# Designing a Minibinder, Round by Round

The target is the phenylacetic acid degradation-related protein from Spirochaeta thermophila.

Target sequence: MGDRIRNPYVGIEGYRCFGCAPHNPVGLRMSFEVEGEEVVCRWEPREELQGYYRVLHGGIQATLLDEAGSWVVFALVGTSGTTQELQVSYERPVYVDRGALTVRARLSHMEGHLAHVEGVIEDGEGRVCARGRMVYFTVPEHIARRRFFYPGREAFLEGATGDR

Starting binder, 66 residues: MSIEARFFRNFMMDIFFDSGSPADAKRDVKEMAAAFEGSDHGEEFKKVFDEVMKAVEEKEKEEEKR

In silico complex, binder last:
């Protein structure tokens, strides 16, 4: 069972993130938990997001992976950044009408200020359908707080008491 | 100049001039330079930070004239 991650950005006026804003009617409305070293999102596809008949659009799959990777940066690395590179391999069709998916992402390593993140999309049977490799250009945490509304890692983690 | 350095320069210039005071921008540029000290991009990043700092200082002078 994963630990829930709060979305502290919801209090910011004008916040409409396509990936994670819970009240964006055209967005994906992703929410996350932490399981060990991974962020995890269970996510239900919608028919409006298909590309090829009944198949979830590859661009939506890329967005799912990129958002999960951004949340690795927010909740596990402890800063904010921007996507520098997103690479996706599509291994199995993902269908919009066969139930929820699981999106998982983890930090592979840091290369200086670059966060290298790996992700997968799994179907309801646990089969990997897509793989992502992402690179995030990160900034020092105090700049993320001042310039990007980053509220600190502690704001994402429910029940975190060791942040001292 | 590499694509990474050009992206970084344009990104930092846009953010610091559009959303912050010149004093805060100056502080952030100095802190970014320190955080990237010894990076793989060495001389290239130093050049970018020098350019950005110069632009921040010119903006600061313009605001002092008001």
């Amino acid at each position: 069972m994963g630990d829930r991650i709060r979305n502290p950005y919801v209090g910011i006026e004008g916040y409409r993130c396509f990936g994670c804003a819970p009240h964006n009617p055209v967005g994906l409305r992703m929410s996350f938990e932490v399981e060990g070293e991974e962020v995890v999102c269970r996510w239900e596809p919608r028919e409006e997001l298909q590309g090829y008949y009944r198949v979830l659009h590859g661009g939506i799959q890329a967005t799912l992976l990129d958002e999960a990777g951004s949340w690795v940066v927010f909740a596990l690395v402890g800063t904010s950044g921007t996507t520098q590179e997103l690479q996706v391999s599509y291994e199995r069709p993902v269908y919009v009408d066969r139930g929820a998916l699981t999106v998982r992402a983890r930090l592979s390593h840091m290369e200086g200020h670059l966060a290298h993140v790996e992700g997968v999309i799994e179907d309801g049977e646990g089969r990997v359908c897509a793989r992502g490799r992402m690179v995030y250009f990160t900034v020092p945490e105090h700049i993320a707080r001042r310039r990007f509304f980053y509220p600190g890692r502690e704001a994402f983690l429910e029940g975190a008491t060791g942040d001292r | 100049m590499s694509i990474e350095a050009r992206f970084f320069r344009n990104f930092m210039m846009d953010i610091f001039f559009d959303s912050g005071s010149p004093a805060d921008a100056k502080r952030d540029v100095k802190e970014m330079a320190a955080a990237f000290e010894g990076s793989d991009h060495g001389e290239e990043f130093k050049k970018v930070f020098d350019e950005v700092m110069k632009a921040v200082e010119e903006k600061e002078k313009e605001e002092e004239k008001r």

Every structure, contact and binding outcome described here is computed; none has been measured.

## 1. F36Y

The first parent is the starting design. F36 sits in the binder's helix 2, and the model cannot place this design on the target reliably enough to say what F36 touches. The substitution keeps the aromatic ring and adds a hydroxyl.

What F36Y does to predicted binding is leave it as is, so the parent stays. Y36 has no dependable contacts either, so nothing in the model explains the result.

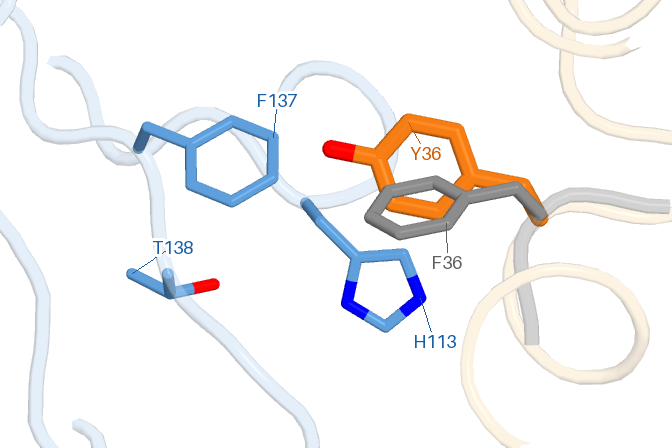
Close-up of F36Y, with the old side chain in gray, the new one in orange, and the target's H113, F137 and T138 in blue. Here and below, any dashes link polar atoms that lie close in one sampled model; a bond that most other predictions lack is treated as absent in the text.

## 2. E4A

E4 lies in helix 1 of the binder, again without a contact that can be trusted. Alanine removes its negative charge and most of its side chain.

The entry for E4A lists its predicted effect on binding as null, and the parent is kept. With A4 no better placed than E4, the contacts offer no reason.

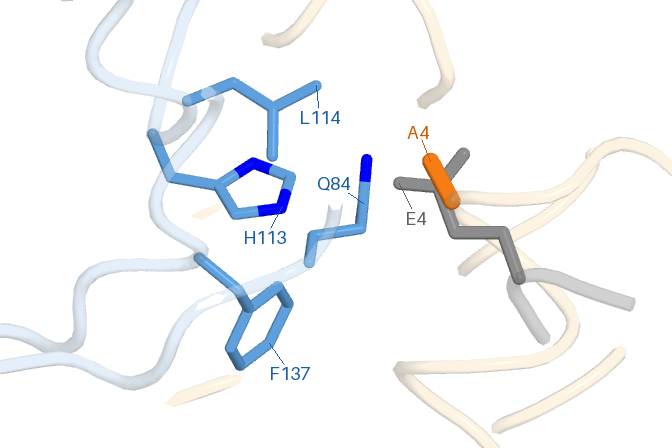
Close-up of E4A, with the target's Q84, H113, L114 and F137.

## 3. G20S

G20 belongs to the loop between the binder's helices 1 and 2, and its surroundings are equally uncertain. Serine adds a small polar side chain and takes away some of glycine's flexibility.

What G20S produces, where the target is concerned, is unaltered binding, as far as the model can predict. The parent does not change, and S20 has no reliable contact to interpret.

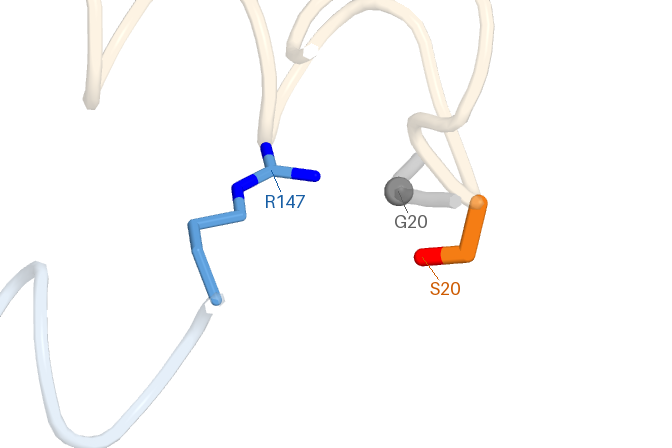
Close-up of G20S, with the target's R147.

## 4. E4S/D14Y/D24E/F36Y

Four substitutions arrive together: E4S and D14Y in helix 1, D24E and F36Y in helix 2. None of the old residues has a dependable contact.

What E4S/D14Y/D24E/F36Y does to binding is strengthen it, by prediction, and all four are carried forward. Contacts can now be read. S4 hydrogen-bonds to the target's H113, Y14 rests against F148, and E24 comes only lightly near R147. Y36 lies against H113, F137 and P140, and its side chain hydrogen-bonds to the backbone of T138. Tyrosine probably suits this last spot because it offers both an aromatic ring and a polar group. Still, F36Y alone did nothing in round 1, and the set does not show which member matters most.

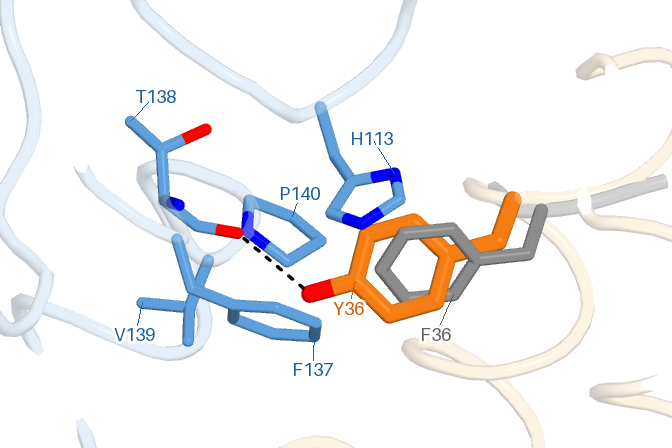
Close-up of F36Y within the four-substitution design, with the target's H113, F137, T138, V139 and P140.

## 5. I3T

In the new parent, I3 in helix 1 rests against the target's Q84. Threonine is smaller and more polar.

The entry for I3T lists its predicted effect on binding as unfavorable, so I3 stays. T3 makes only slight contact with Q84 and E85, and the neighboring S4 loses its hydrogen bond to H113. The likely reason is that threonine offers less nonpolar surface than isoleucine.

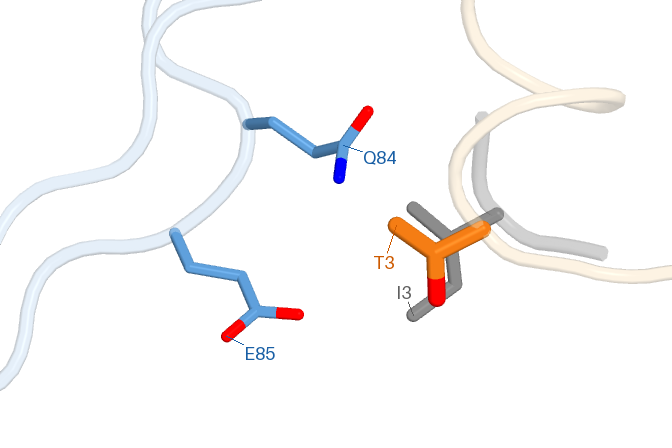
Close-up of I3T, with the target's Q84 and E85.

## 6. S39E

S39 sits in the loop between helices 2 and 3, with no lasting contact to the target. Glutamate is longer and negatively charged.

What S39E produces, where the target is concerned, is predicted to be unaltered binding, and the parent stands. This is despite a busy new side chain: E39 lies against G112 and H113 and hydrogen-bonds to both the backbone and the side chain of H113. Elsewhere M32 gains V139, while A35 loses P140 and F45 loses F137. Perhaps the gains and losses cancel.

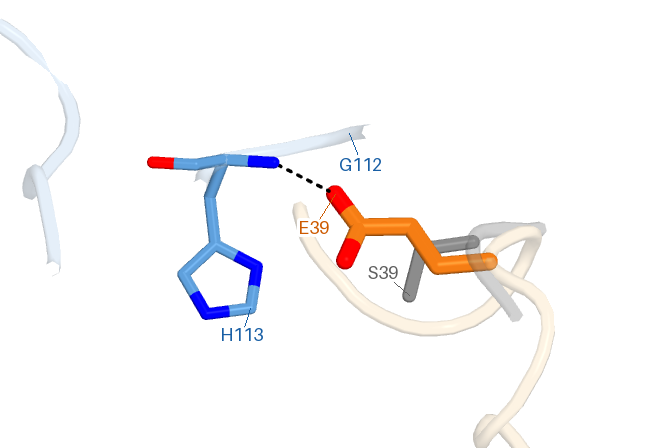
Close-up of S39E, with the target's G112 and H113.

## 7. F8M/P22A

F8, in helix 1, lies against the target's F137. P22, at the start of helix 2, touches nothing consistently. Methionine keeps position 8 nonpolar but gives up the ring; alanine trims position 22.

What F8M/P22A does to binding is weaken it, the model predicts, and neither substitution is kept. M8 still meets F137, and A22 remains without contact. The changes lie elsewhere: S4 trades its hydrogen bond to H113 for one to Q84, I15 loses R147, and F45 loses F137. R27 also ends up near R147, where two positive charges would be expected to repel. The pair does not show which substitution is responsible.

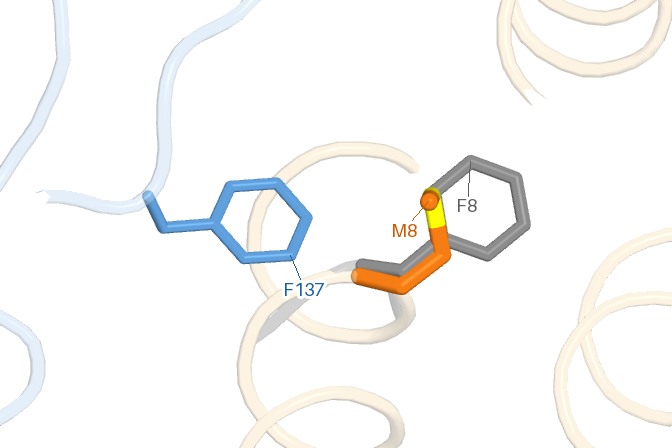
Close-up of F8M, with the target's F137.

## 8. I3T/G20P

I3T returns, this time with G20P. In the parent, I3 contacts Q84, while G20 in the first loop has no steady partner. Proline would stiffen that loop.

The entry for I3T/G20P lists its effect on binding as unfavorable, again a prediction, and the parent is unchanged. Neither new residue can be placed with confidence. The loss of nonpolar surface at position 3 may contribute, as in round 5, but proline's share cannot be separated.

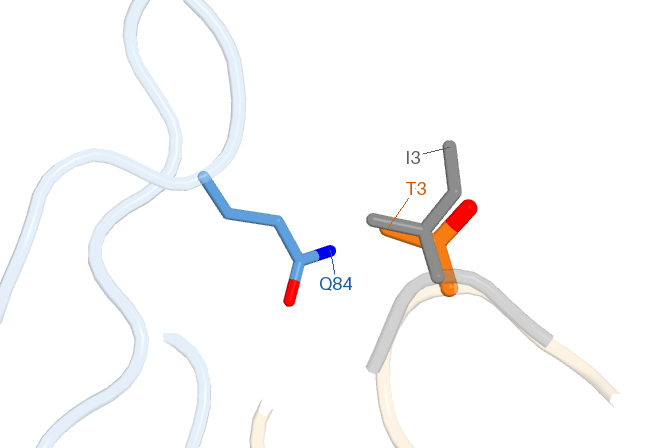
Close-up of I3T, with the target's Q84.

## 9. F7T/F11V/G20P

Two phenylalanines in helix 1 are replaced, and G20P is tried again. F7 touches the target's T82, T83, Q84 and F137; F11 touches T82, F137, V139 and F148. G20 has no steady contact.

What F7T/F11V/G20P produces, where the target is concerned, is tighter predicted binding, and all three join the parent. T7 hydrogen-bonds to Q84 while still touching Q84 and F137. V11 has only light contact with F11's old partners, and P20 grazes R147. Nearby, I3 reaches E85, I15 reaches F148, and S4 now hydrogen-bonds to Q84 instead of H113. Threonine's polar group probably suits Q84 better than a phenylalanine does, though the three substitutions are not separated.

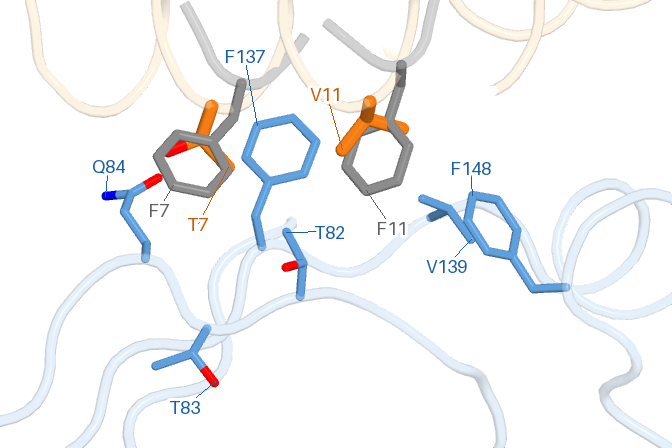
Close-up of F7T and F11V, with the target's T82, T83, Q84, F137, V139 and F148.

## 10. T7L/E31L/Y36S/F45T

Four contact residues change at once. T7 hydrogen-bonds to Q84 and touches F137. E31, in helix 2, hydrogen-bonds to H142 and forms a salt bridge with R146. Y36 has the contacts described in round 4, and F45, in helix 3, lies against H113 and F137.

What T7L/E31L/Y36S/F45T does to binding is weaken it greatly, according to the prediction, and the parent is retained. None of the new residues can be placed reliably. One plausible reason is that leucine at 31 cannot offer R146 a negative charge, but the blame cannot be divided among the four.

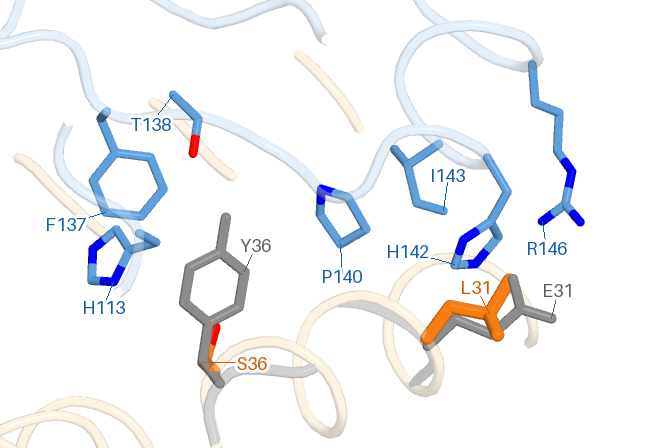
Close-up of Y36S and E31L, the variant laid onto the earlier design's pose, with the target's H113, F137, T138, P140, H142, I143 and R146.

## 11. F8M/D18N

F8M comes back with a new companion. F8 still lies against F137. D18, at the end of helix 1, forms a salt bridge with the target's R147, and its backbone hydrogen-bonds to the same arginine. Asparagine has a similar size but no charge.

The entry for F8M/D18N lists its effect on binding as favorable, by prediction, and both substitutions are carried forward. M8 keeps F137, while N18 has only slight contact with R147. E24 now forms a salt bridge with R147, which may compensate for the one lost at 18. V11 gains F137 and I15 gains I143; D28 loses I143, M32 loses V139 and A35 loses P140. F8M belonged to a weaker pair in round 7, so its own value remains unclear.

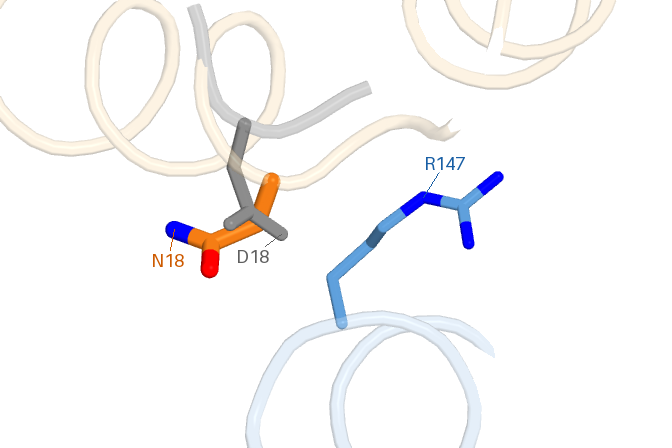
Close-up of D18N, with the target's R147.

## 12. V11D/Y14H/Y36I

V11 now contacts F137, Y14 contacts F148, and Y36 keeps its contacts with H113, F137 and P140 and its hydrogen bond to the backbone of T138. The set puts a charge at 11, a smaller ring at 14 and a purely nonpolar chain at 36.

What V11D/Y14H/Y36I produces, where the target is concerned, is much weaker predicted binding, so the parent remains. No new residue has a reliable position. An aspartate facing the nonpolar ring of F137 is a likely problem, but the three were never tested apart.

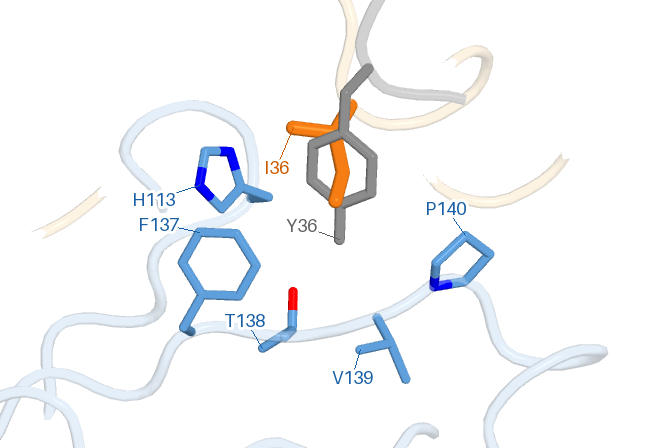
Close-up of Y36I, with the target's H113, F137, T138, V139 and P140.

## 13. T7S/D28E

Both substitutions are conservative. T7 holds Q84 and F137; D28, in helix 2, forms salt bridges with R146 and R147. Serine drops a methyl group, and glutamate lengthens the acid.

What T7S/D28E does to binding is weaken it, and the predicted loss is large. The parent stays. Yet S7 keeps T7's contacts, and E28 keeps both salt bridges. Elsewhere I15 loses F148 and F45 loses F137, D40 comes near the like-charged E111, and V11 and A35 gain V139 and P140. These shifts do not clearly explain so large a drop.

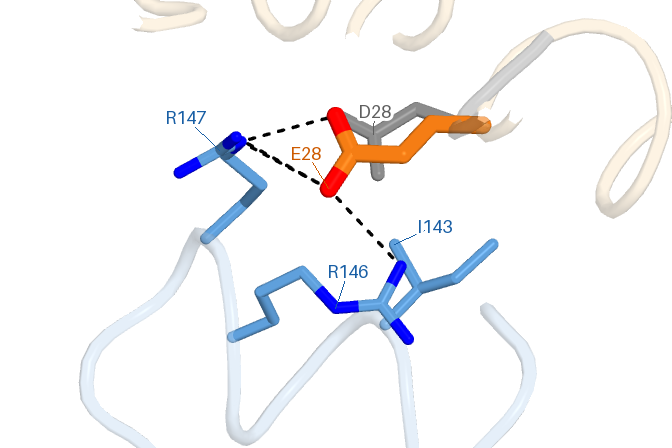
Close-up of D28E, with the target's I143, R146 and R147.

## 14. I3T

The substitution from round 5 is repeated alone in a different parent, where I3 touches both Q84 and E85.

The entry for I3T lists its effect on binding as null this time, again by prediction, and I3 is kept. T3 holds Q84 and loses E85. Threonine still has less nonpolar surface, but this parent's other contacts may make that loss easier to absorb.

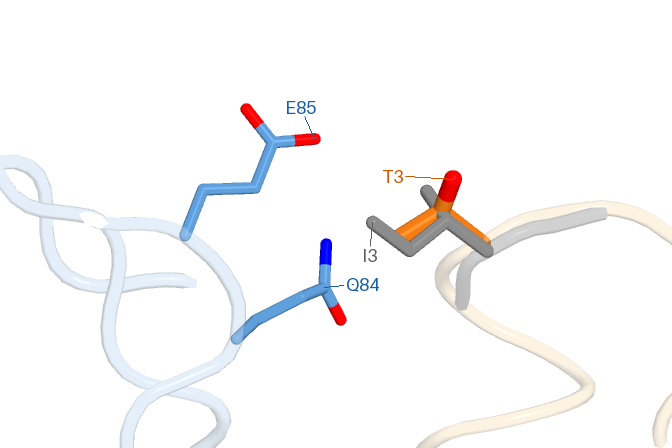
Close-up of I3T, with the target's Q84 and E85.

## 15. F45Y

F45, in helix 3, lies against H113 and F137. Tyrosine keeps the ring and adds a hydroxyl.

What F45Y produces, where the target is concerned, is tighter binding, the model predicts, and Y45 enters the parent. It keeps both contacts and gains a hydrogen bond to H113. That added polar contact is the probable reason, and because the substitution was made alone, the credit is its own.

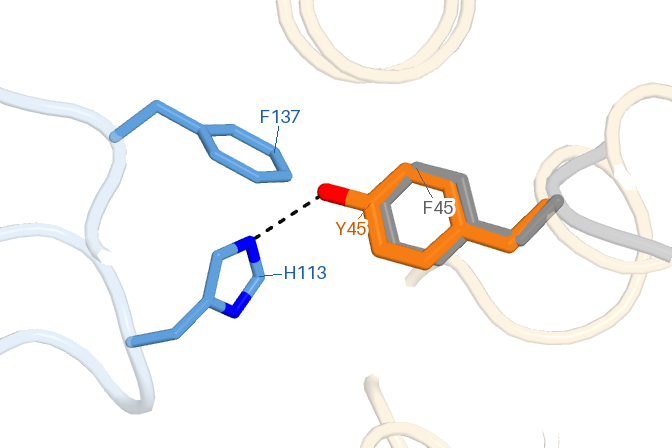
Close-up of F45Y, with the target's H113 and F137.

## 16. S39E/D40K/H41Y

Three neighbors in the second loop change together. S39 has slight contact with H113; D40 and H41 have no steady contacts.

What S39E/D40K/H41Y does to predicted binding is leave it as is, and the parent stands. E39 hydrogen-bonds to H113, K40 forms a salt bridge with E111, and Y41 lightly meets E111 and L114. Polar contacts here may cost about as much in lost contact with water as they return.

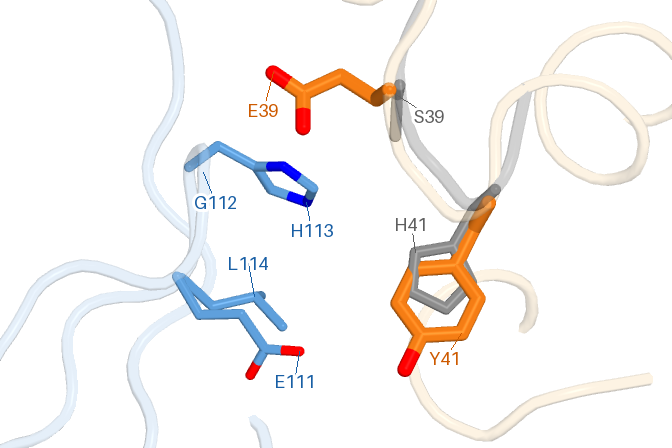
Close-up of S39E and H41Y, with the target's E111, G112, H113 and L114.

## 17. S4N/D28E/E31N/Y45F

S4 hydrogen-bonds to Q84. D28 bridges R146 and R147, E31 bridges R146 and hydrogen-bonds to H142, and Y45 holds H113 and F137. Y45F reverses round 15.

The entry for S4N/D28E/E31N/Y45F lists its effect on binding as strongly unfavorable, in prediction, and none is kept. N4 and E28 preserve the old contacts, but N31 only grazes I143 and R146, and F45 lacks the hydrogen bond to H113. M32 also loses P140, while R27 is no longer crowded against R146. Losing E31's charge opposite R146 is a likely contributor, though not an isolated one.

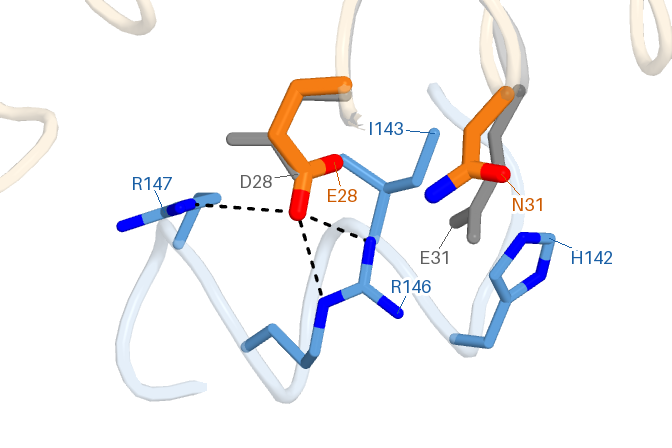
Close-up of D28E and E31N, with the target's H142, I143, R146 and R147.

## 18. I3T/S39E/E62A

Two familiar substitutions join E62A, far along helix 3, where E62 has no steady contact. I3 touches Q84 and E85, and S39 lightly meets H113.

What I3T/S39E/E62A produces, where the target is concerned, is unaltered predicted binding, so the parent holds. T3 keeps Q84 only, E39 hydrogen-bonds to H113, and A62 touches nothing. The small loss at 3 and the small gain at 39 may offset each other.

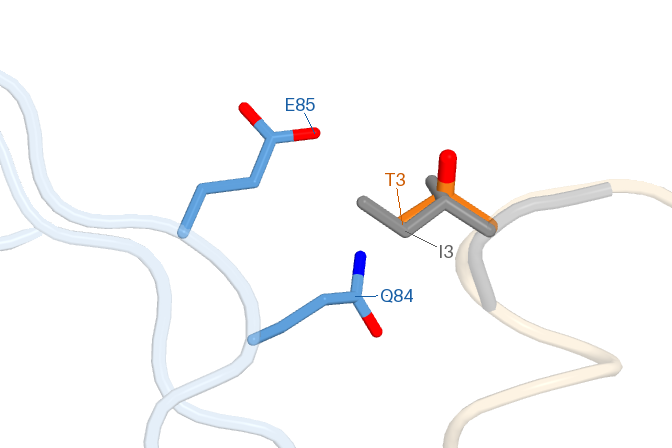
Close-up of I3T, with the target's Q84 and E85.

## 19. Y14G/I15M/E24Y/D28L

Y14 lies against F148, and I15 against R147 and F148. E24 forms a salt bridge with R147, and D28 with both R146 and R147.

What Y14G/I15M/E24Y/D28L does to binding is weaken it severely, by prediction, and the parent is unchanged. G14 loses the target, and M15 keeps only F148. Y24 and L28 still touch R147, but without salt bridges. E31 loses its hydrogen bond to H142, M32 loses P140, and R27 moves away from R146. Removing two negative charges that face arginines is the likeliest reason, though the four changes cannot be separated.

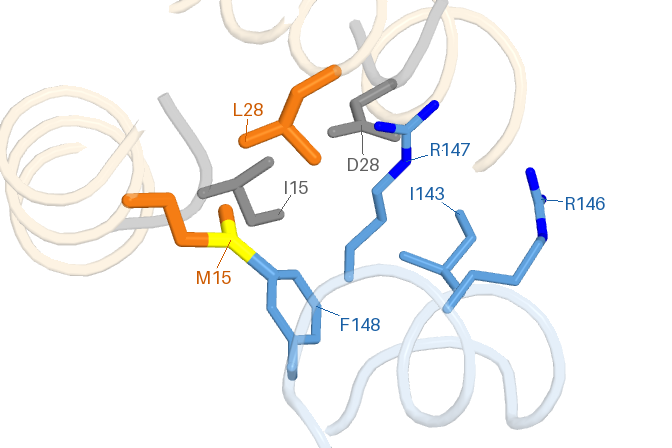
Close-up of I15M and D28L, with the target's I143, R146, R147 and F148.

## The final design

The best design overall is the parent established in round 15. It carries E4S, F7T, F8M, F11V, D14Y, D18N, G20P, D24E, F36Y and F45Y, and is predicted to bind far better than the starting design.

Final sequence: MSISARTMRNVMMYIFFNSPSPAEAKRDVKEMAAAYEGSDHGEEYKKVFDEVMKAVEEKEKEEEKR

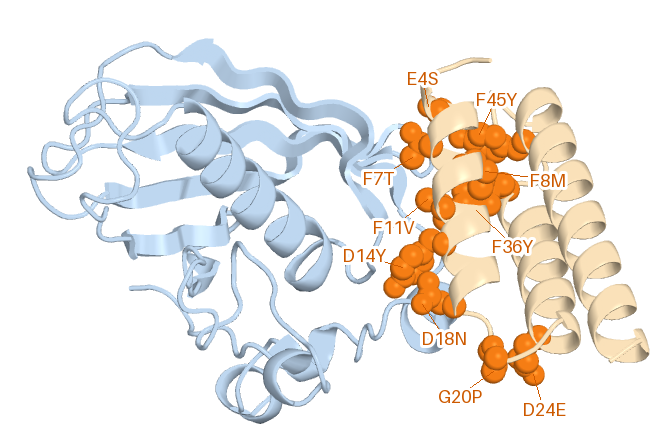
The whole final complex, with the target in pale blue, the binder in pale orange, and the side chains that differ from the start as orange spheres.

## What this target wants from a binder

The predictions favor tyrosine where the binder meets H113 and F137. Position 45 gives the clearest evidence, since F45Y helped alone. Position 36 also favors tyrosine, with its extra hydrogen bond to the backbone of T138, but its replacements were tested only in groups, and F36Y did nothing in the unplaced starting design.

Facing R146, R147 and H142, they favor acids: E24, D28 and E31. Every set that replaced 28 or 31 was predicted to be far weaker. Even D28E appeared only in such sets, so aspartate is the safer choice at 28, without proof that glutamate does harm.

Along helix 1, small polar residues suit Q84: S4 and T7. Nonpolar M8 and V11 meet F137, and Y14 and I15 meet F148. Avoid a charge at 11 or the loss of the aromatic side chain at 14, remembering that both warnings come from grouped substitutions. Isoleucine at 3 is the cautious choice, because threonine ranged from harmful to neutral depending on the parent.

Finally, new contacts are not always worth having. S39E gained contact with H113 in every placed design, yet never improved predicted binding. Effort is better spent on the tyrosines and the acids than on decorating that loop.